The target is a choice-of-anchor D domain-containing protein from Caldicellulosiruptor morganii.

Target sequence: MKSFRHNQHKQKNVNFGTVSIGNTYKKTITISNSGSANLKISAATIGGTDTDEFSFEANKVINKILKPKEKISFNVILKPKTRGTKSAYITITSNDINKKSKITLSAKVK

Starting nanobody binder, numbered sequentially along the chain: QVQLVESGGGLVQAGGSLRLSCAASGSIFRGSVMGWYRQAPGKQRELVAAIFSNGVTNYADSVKGRFTLSRDNAKNTVYLQMNSLKPEDTAVYYCNVLGDEEYWGQGTQVTVSS

Predicted structure:
Amino acid sequence: MKSFRHNQHKQKNVNFGTVSIGNTYKKTITISNSGSANLKISAATIGGTDTDEFSFEANKVINKILKPKEKISFNVILKPKTRGTKSAYITITSNDINKKSKITLSAKVK
Amino acid sequence: QVQLVESGGGLVQAGGSLRLSCAASGSIFRGSVMGWYRQAPGKQRELVAAIFSNGVTNYADSVKGRFTLSRDNAKNTVYLQMNSLKPEDTAVYYCNVLGDEEYWGQGTQVTVSS
């Protein structure tokens, strides 16, 4: 069994910038398998301080199997509820050598 | 101890409806992303629907428009309303917190006959 990577360095941080209450914002995350064996994503979830403000398209990422060089994409959605700096993270669990990887989520809500 | 209890499965004819329930302890439920999964014989477990703490839902393409996931925070319960059921919906249905790989219960069997 060989380990493989997702495209972590380009997608470790998702910053929505300055946003406003009453709108919905989306950003796309792409996971790619740069390794030589299949990448299986067994779990994905959201954690951190401001989880009530963020969501993501779980059905497009959980239980997906990526062959070498394959990619998948899914949206992260921000629905701001209160003003201030917002912070959360998505944790991706896979059969990569680093079983869990995090994608930080941030925004400033004016 | 994880306390996630699935119920509401059964035998139903194609075109029928069932409502599945998942009762969770309050410590597991609050702030968590709840999901329903299913596993048919010989297939991998797949996510069917998820509901985030902010109420956002998402669904597998195969069930969109037929299944509706909701949560009742006062009862620490999520519900999966399954309408227009098809034989290919036959599976054991499980609920869990998204991201939890260790605690799968027995599930609830849904069988859809033609």

All structures and binding effects described here are computational predictions, not laboratory measurements.

## Variant 1: G31S/N58D/L98E

The starting binder is the template, the design to be edited until another surpasses it. Its Gly31 grazes target Thr51, Asn58 packs against target Glu57 and hydrogen-bonds to the Ala58 backbone, and Leu98 meets target Ile62 while its backbone bonds to Thr45. Predicted affinity falls sharply, and no reliable pose emerges. A carboxylate beside nonpolar Ile62 may be costly, but the substitutions cannot be separated.

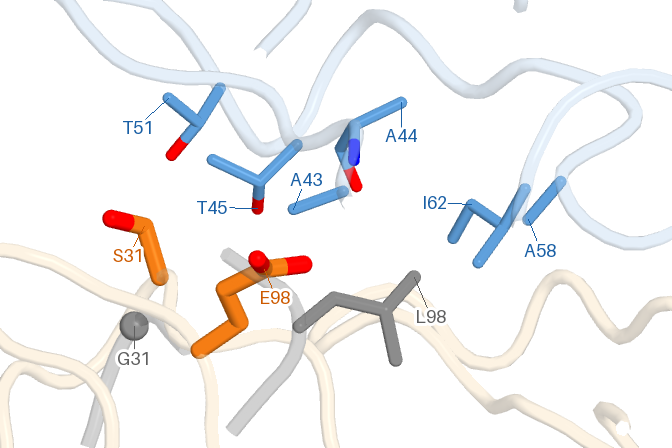
L98E and G31S are overlaid on the template's pose near target Thr45, Thr51 and Ile62, with old side chains gray, new ones orange and target residues blue. Dashes in these pictures mark polar contacts in a single prediction; the description keeps to bonds found in a majority of the models.

## Variant 2: A50E/N58Y/L98S

In CDR2, Ala50 and Asn58 both lie by target Ala58; in CDR3, Leu98 rests on target Ile62. This binder is predicted to underperform the template by far. Its placement is uncertain, though added bulk and charge near Ala58 could contribute.

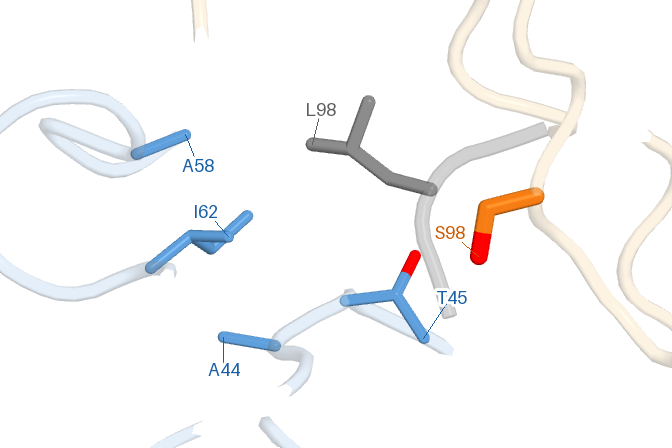
L98S is overlaid on the template's pose near target Thr45 and Ile62.

## Variant 3: F52M/S53T/N54M

Binder Phe52 packs against target Ile46, Ser55 and Phe56, while Ser53 and Asn54 hydrogen-bond to target Asp52. The variant is expected to bind much less strongly, with no dependable pose. Removing an aromatic ring and a polar amide together may leave CDR2 poorly anchored.

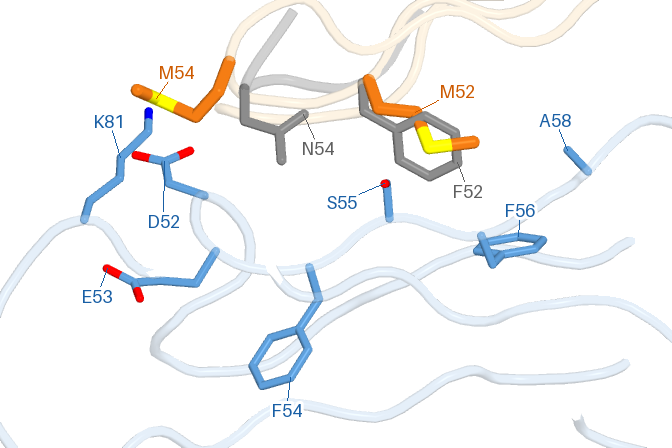
F52M and N54M are overlaid on the template's pose near target Asp52, Ser55 and Phe56.

## Variant 4: V33L

Val33 in CDR1 only brushes target Thr45 and Ile46. Predicted affinity stays about the same, and the template is retained. Leu33 reaches target Phe56 and binder Asn58 gains contact with target Asn59, but Leu98 loses target Ile62. These changes may cancel.

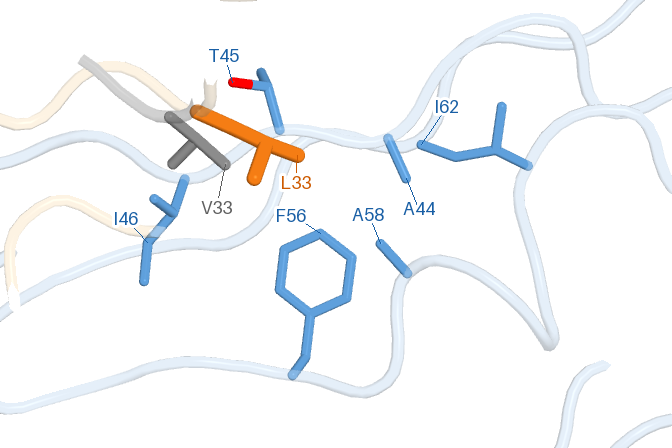
V33L is shown with target Thr45, Ile46 and Phe56.

## Variant 5: F52W/L98A/E101D

Binder Phe52 and Leu98 cover target Phe56 and Ile62, respectively, while Glu101 hydrogen-bonds to target Ser42 and packs against Ala43 and Thr93. This binder is predicted to fall far short of the template and has no well-defined pose. Enlarging one hydrophobic contact while trimming the other may spoil the fit.

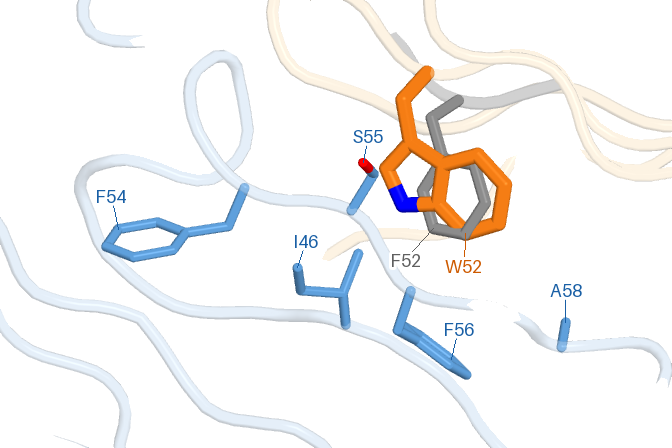
F52W is shown with target Ile46, Ser55 and Phe56.

## Variant 6: L98I

Binder Leu98 touches target Ile62 through its side chain and Thr45 through its backbone. The variant is expected to bind less strongly. Ile98 keeps the backbone bond but loses Ile62, and the bonds from binder Asn54 to target Asp52 and from Glu101 to target Ser42 disappear. Branching nearer the backbone apparently suits this site less well, despite similar hydrophobicity.

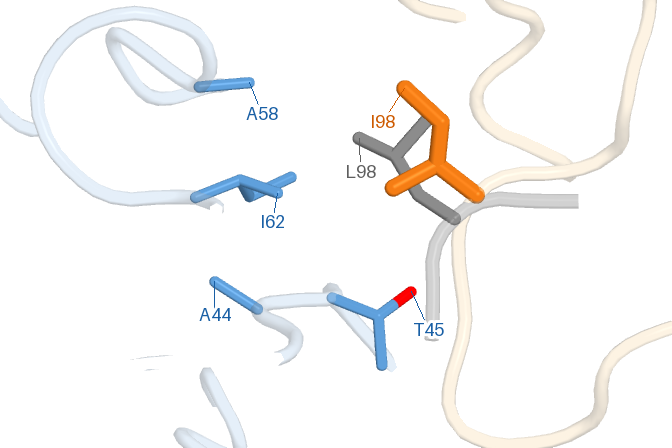
L98I is shown with target Thr45 and Ile62.

## Variant 7: L98R

Arginine replaces the binder leucine that packs against target Ile62. Predicted affinity drops steeply, and the pose becomes unreliable. A long, charged side chain is probably hard to accommodate against this nonpolar surface.

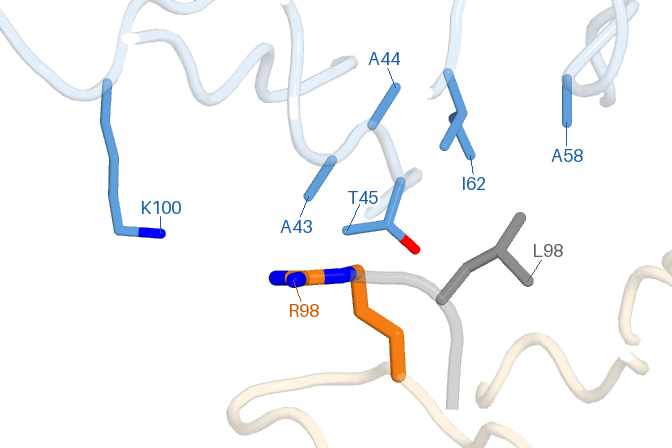
L98R is overlaid on the template's pose near target Thr45, Ile62 and Lys100.

## Variant 8: F52V

The ring of binder Phe52 spans target Ile46, Ser55 and Phe56. With valine, the binder is predicted to perform far below the template and finds no convincing pose. Valine is hydrophobic but probably too short to cover these strand residues.

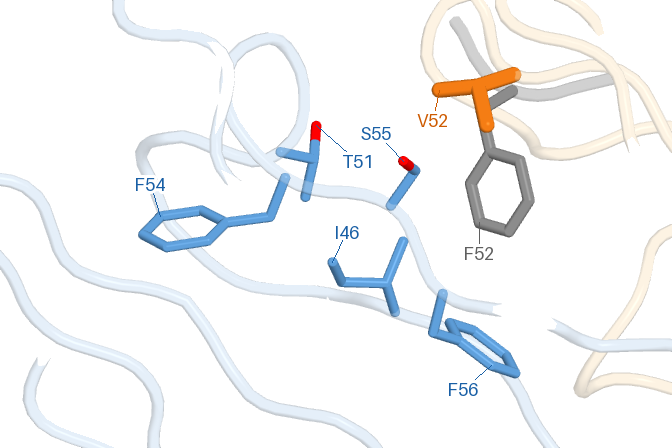
F52V is overlaid on the template's pose near target Ile46, Ser55 and Phe56.

## Variant 9: V56T

Val56 in CDR2 packs against target Ser55. The variant is expected to bind more strongly and becomes the template. Thr56 makes the same contact, so the contacts do not explain the gain. Threonine keeps valine's shape while adding a hydroxyl, which may suit the polar surroundings.

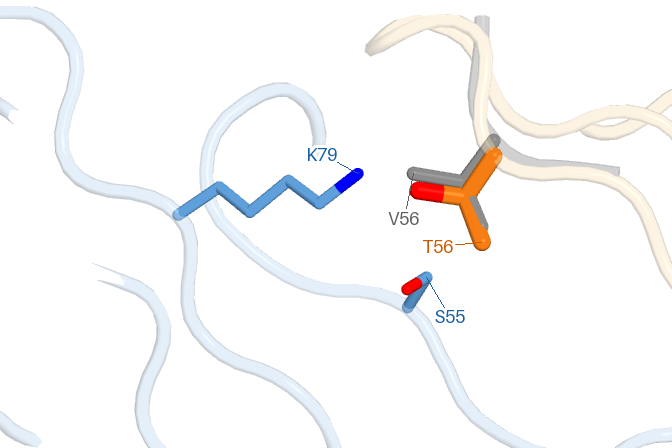
V56T is shown with target Ser55 and Lys79.

## Variant 10: V33Y/N54M/E101S

Binder Val33 lies at the edge of target Thr45 and Ile46, Asn54 rests on target Asp52, and Glu101 contacts target Ser42 and Ala43. Predicted affinity declines greatly, with no trustworthy pose. Tyrosine may crowd the interface, and methionine offers little to an aspartate, but neither is tested alone.

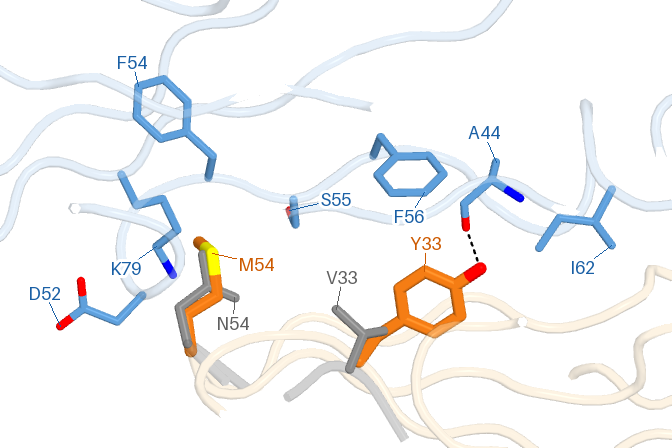
N54M and V33Y are shown with target Asp52, Phe56 and Ile62.

## Variant 11: N54S/N58D/L98G

Binder Asn54 touches target Asp52, Asn58 engages target Glu57 and the Ala58 backbone, and Leu98 contacts target Thr45 and Ile62. This binder is predicted to outperform the template and replaces it.

Ser54 still touches Asp52. Asp58 keeps the old contacts, adds packing against target Asn59 and bonds to its backbone. Gly98 gives up its predecessor's contacts for a backbone-to-backbone bond with target Ala44. Binder Leu47 loses a bond to Asn59, and Glu101 disengages from Ser42 and Ala43. A carboxylate accepting bonds from backbone amides at the target's short helix could explain the gain, although no substitution can be credited individually.

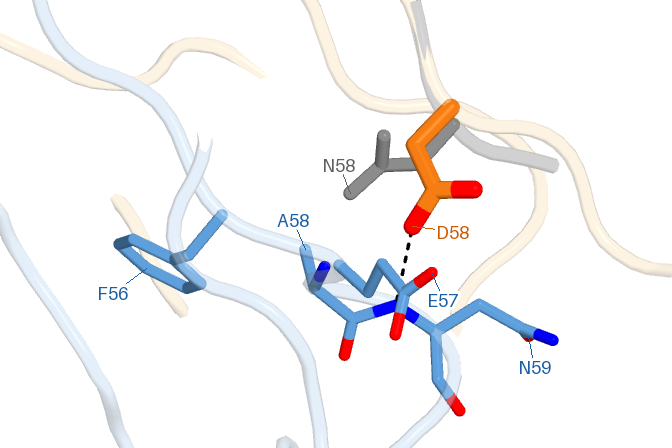
N58D is shown with target Glu57, Ala58 and Asn59.

## Variant 12: F52K/D58E/G98S

Binder Phe52 covers target Ile46, Ser55 and Phe56, Asp58 bonds to the backbone of target Ala58 and Asn59, and Gly98 pairs with target Ala44. The variant is predicted to bind far less strongly and lacks a credible pose. Lysine may fit the hydrophobic patch poorly, and glutamate may overreach the backbone amides.

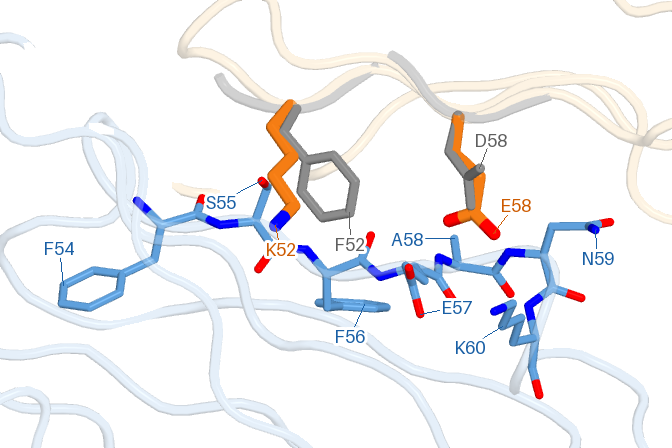
F52K and D58E are overlaid on the template's pose near target Phe56, Ala58 and Asn59.

## Variant 13: S54N

This reversion replaces the binder serine resting on target Asp52. Predicted affinity is essentially unchanged, so the template keeps serine. Asn54 adds a hydrogen bond to the Asp52 backbone, and binder Leu47 meets target Ile62. Either small polar residue seems adequate in this setting.

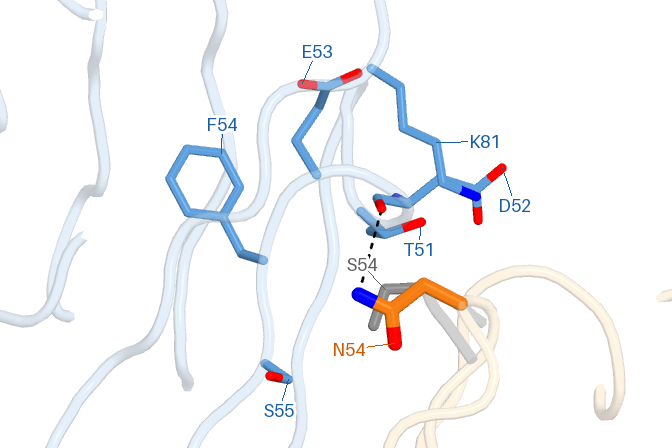
S54N is shown with target Asp52 and its neighbors Thr51 and Glu53.

## Variant 14: G98L

Leucine returns in place of binder Gly98, whose backbone pairs with target Ala44. This binder is predicted to trail the template by a wide margin, with no reliable pose. Because earlier templates accommodate leucine, its effect probably depends on other residues, here perhaps Ser54 or Asp58.

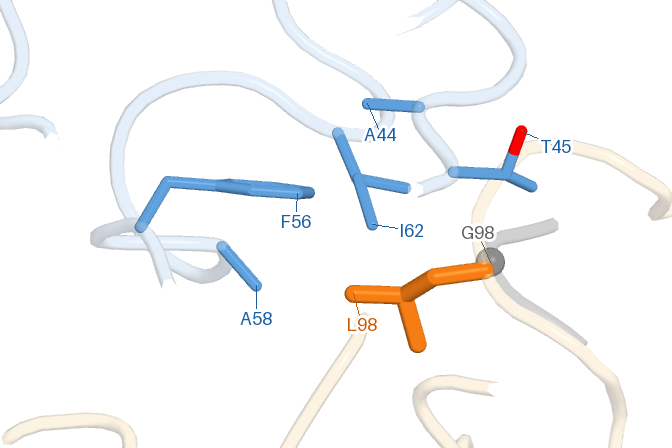
G98L is overlaid on the template's pose near target Ala44, Thr45 and Ile62.

## Variant 15: F52A/G98M/D100Q

Binder Phe52 lies across target Ile46, Ser55 and Phe56, Gly98 bonds to target Ala44, and Asp100 skims target Ala43. The variant is expected to bind much more weakly, and its placement is unresolved. Loss of the ring may suffice to explain this, given the result with F52V.

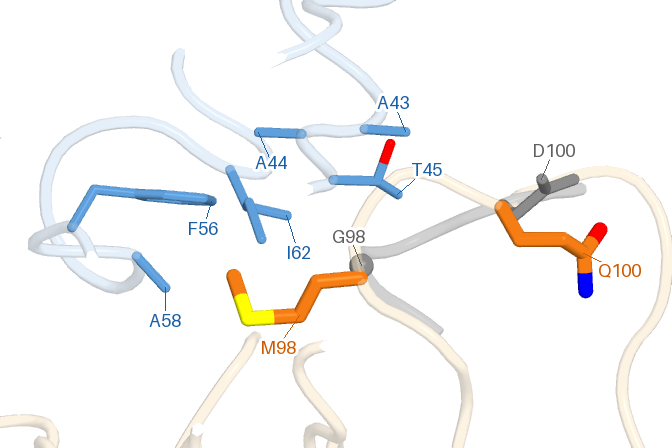
G98M and D100Q are overlaid on the template's pose near target Ala43, Ala44 and Ile62.

## Variant 16: G31R/F52I/G99M

Binder Gly31 lightly touches target Ile46, Gly47 and Thr51, Gly99 grazes target Ser42 and Ala43, and Phe52 occupies the patch around target Phe56. Predicted affinity goes far down, leaving no dependable pose. The ring is again missing, and long side chains replacing glycines may distort their loops.

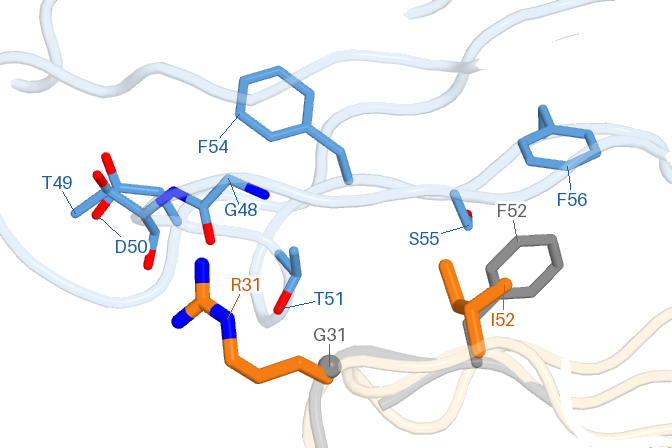
F52I and G31R are overlaid on the template's pose near target Thr51, Ser55 and Phe56.

## Variant 17: S54N/G98L/E102P

Binder Ser54 touches target Asp52 and Gly98 pairs with target Ala44, while Glu102 in CDR3 has no persistent target contact. This binder is predicted to surpass the template and is carried forward.

Asn54 bonds to the Asp52 backbone, Leu98 regains target Thr45 and Ile62, and the backbone of binder Asp58 gains a bond to target Asn59. Pro102 also has no persistent contact. Neither reversion helps alone, so the gain seems to require their combination, the proline, or both. Proline may stiffen CDR3 in a shape that accommodates leucine, but it is never tested separately.

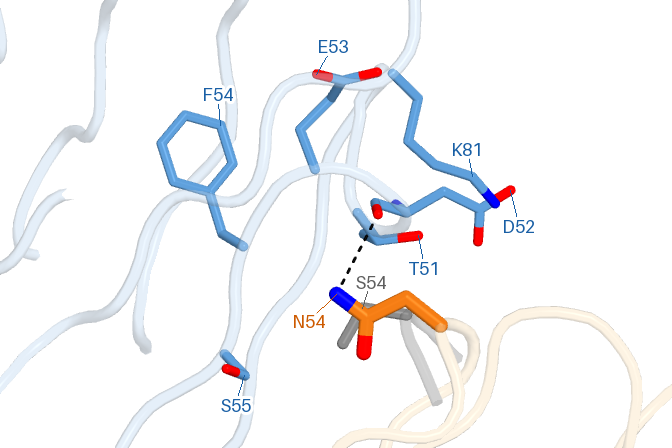
S54N is shown with target Asp52 and nearby Thr51 and Ser55.

## Variant 18: L98K/G99F/D100Y

Binder Leu98 contacts target Thr45 and Ile62, and Gly99 skirts target Ala43 through Thr45. Asp100 now packs against target Thr93 and forms a salt bridge with Lys100. The variant is predicted to bind far less strongly and yields no convincing pose. It removes the bridging carboxylate, places charge near Ile62 and adds bulk to CDR3, any of which could contribute.

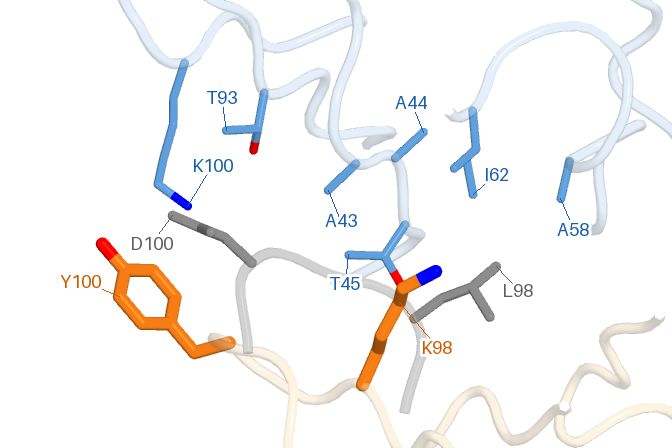
D100Y and L98K are overlaid on the template's pose near target Ile62, Thr93 and Lys100.

## Final design and target preferences

The best design is variant 17, which differs from the start by V56T/N58D/E102P. It is predicted to bind far better than the starting nanobody, and its interface is modelled with confidence.

Final sequence: QVQLVESGGGLVQAGGSLRLSCAASGSIFRGSVMGWYRQAPGKQRELVAAIFSNGTTDYADSVKGRFTLSRDNAKNTVYLQMNSLKPEDTAVYYCNVLGDEPYWGQGTQVTVSS

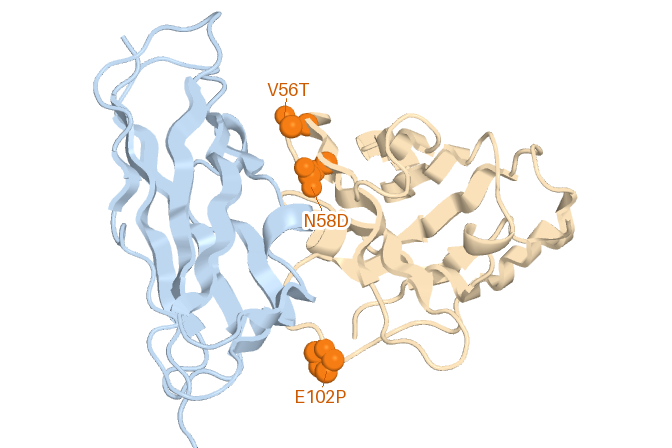
The final complex shows the target in pale blue, the binder in pale orange and side chains differing from the start as orange spheres.

The predictions favor phenylalanine at binder position 52, covering target Ile46, Ser55 and Phe56. Every variant replacing it fares far worse, although only valine is tested alone. Around it they favor compact polar residues: Ser53 and Asn54 (or Ser54 alongside Gly98) at target Asp52, Thr56 at target Ser55, and Asp58 at the backbone of target Ala58 and Asn59. In the final model, Thr56 also hydrogen-bonds to target Lys79.

In CDR3, the favored arrangement has Leu98 against target Ile62 with its backbone bonded to Thr45, Asp100 paired with target Lys100, and Pro102 away from the contact surface. Glycine is an alternative at position 98, and the choice depends on the rest of the binder. The framework completes the interface, with Gln44 bonding to target Lys40, the Arg45 backbone to target Asn63, and Leu47 packing against target Ala58 and Asn59.

The predictions disfavor losing the Phe52 ring and placing isoleucine or a charged side chain at position 98. Bulky replacements for binder Gly31, Asn54 and Gly99 also appear best avoided, although that evidence comes only from combined substitutions.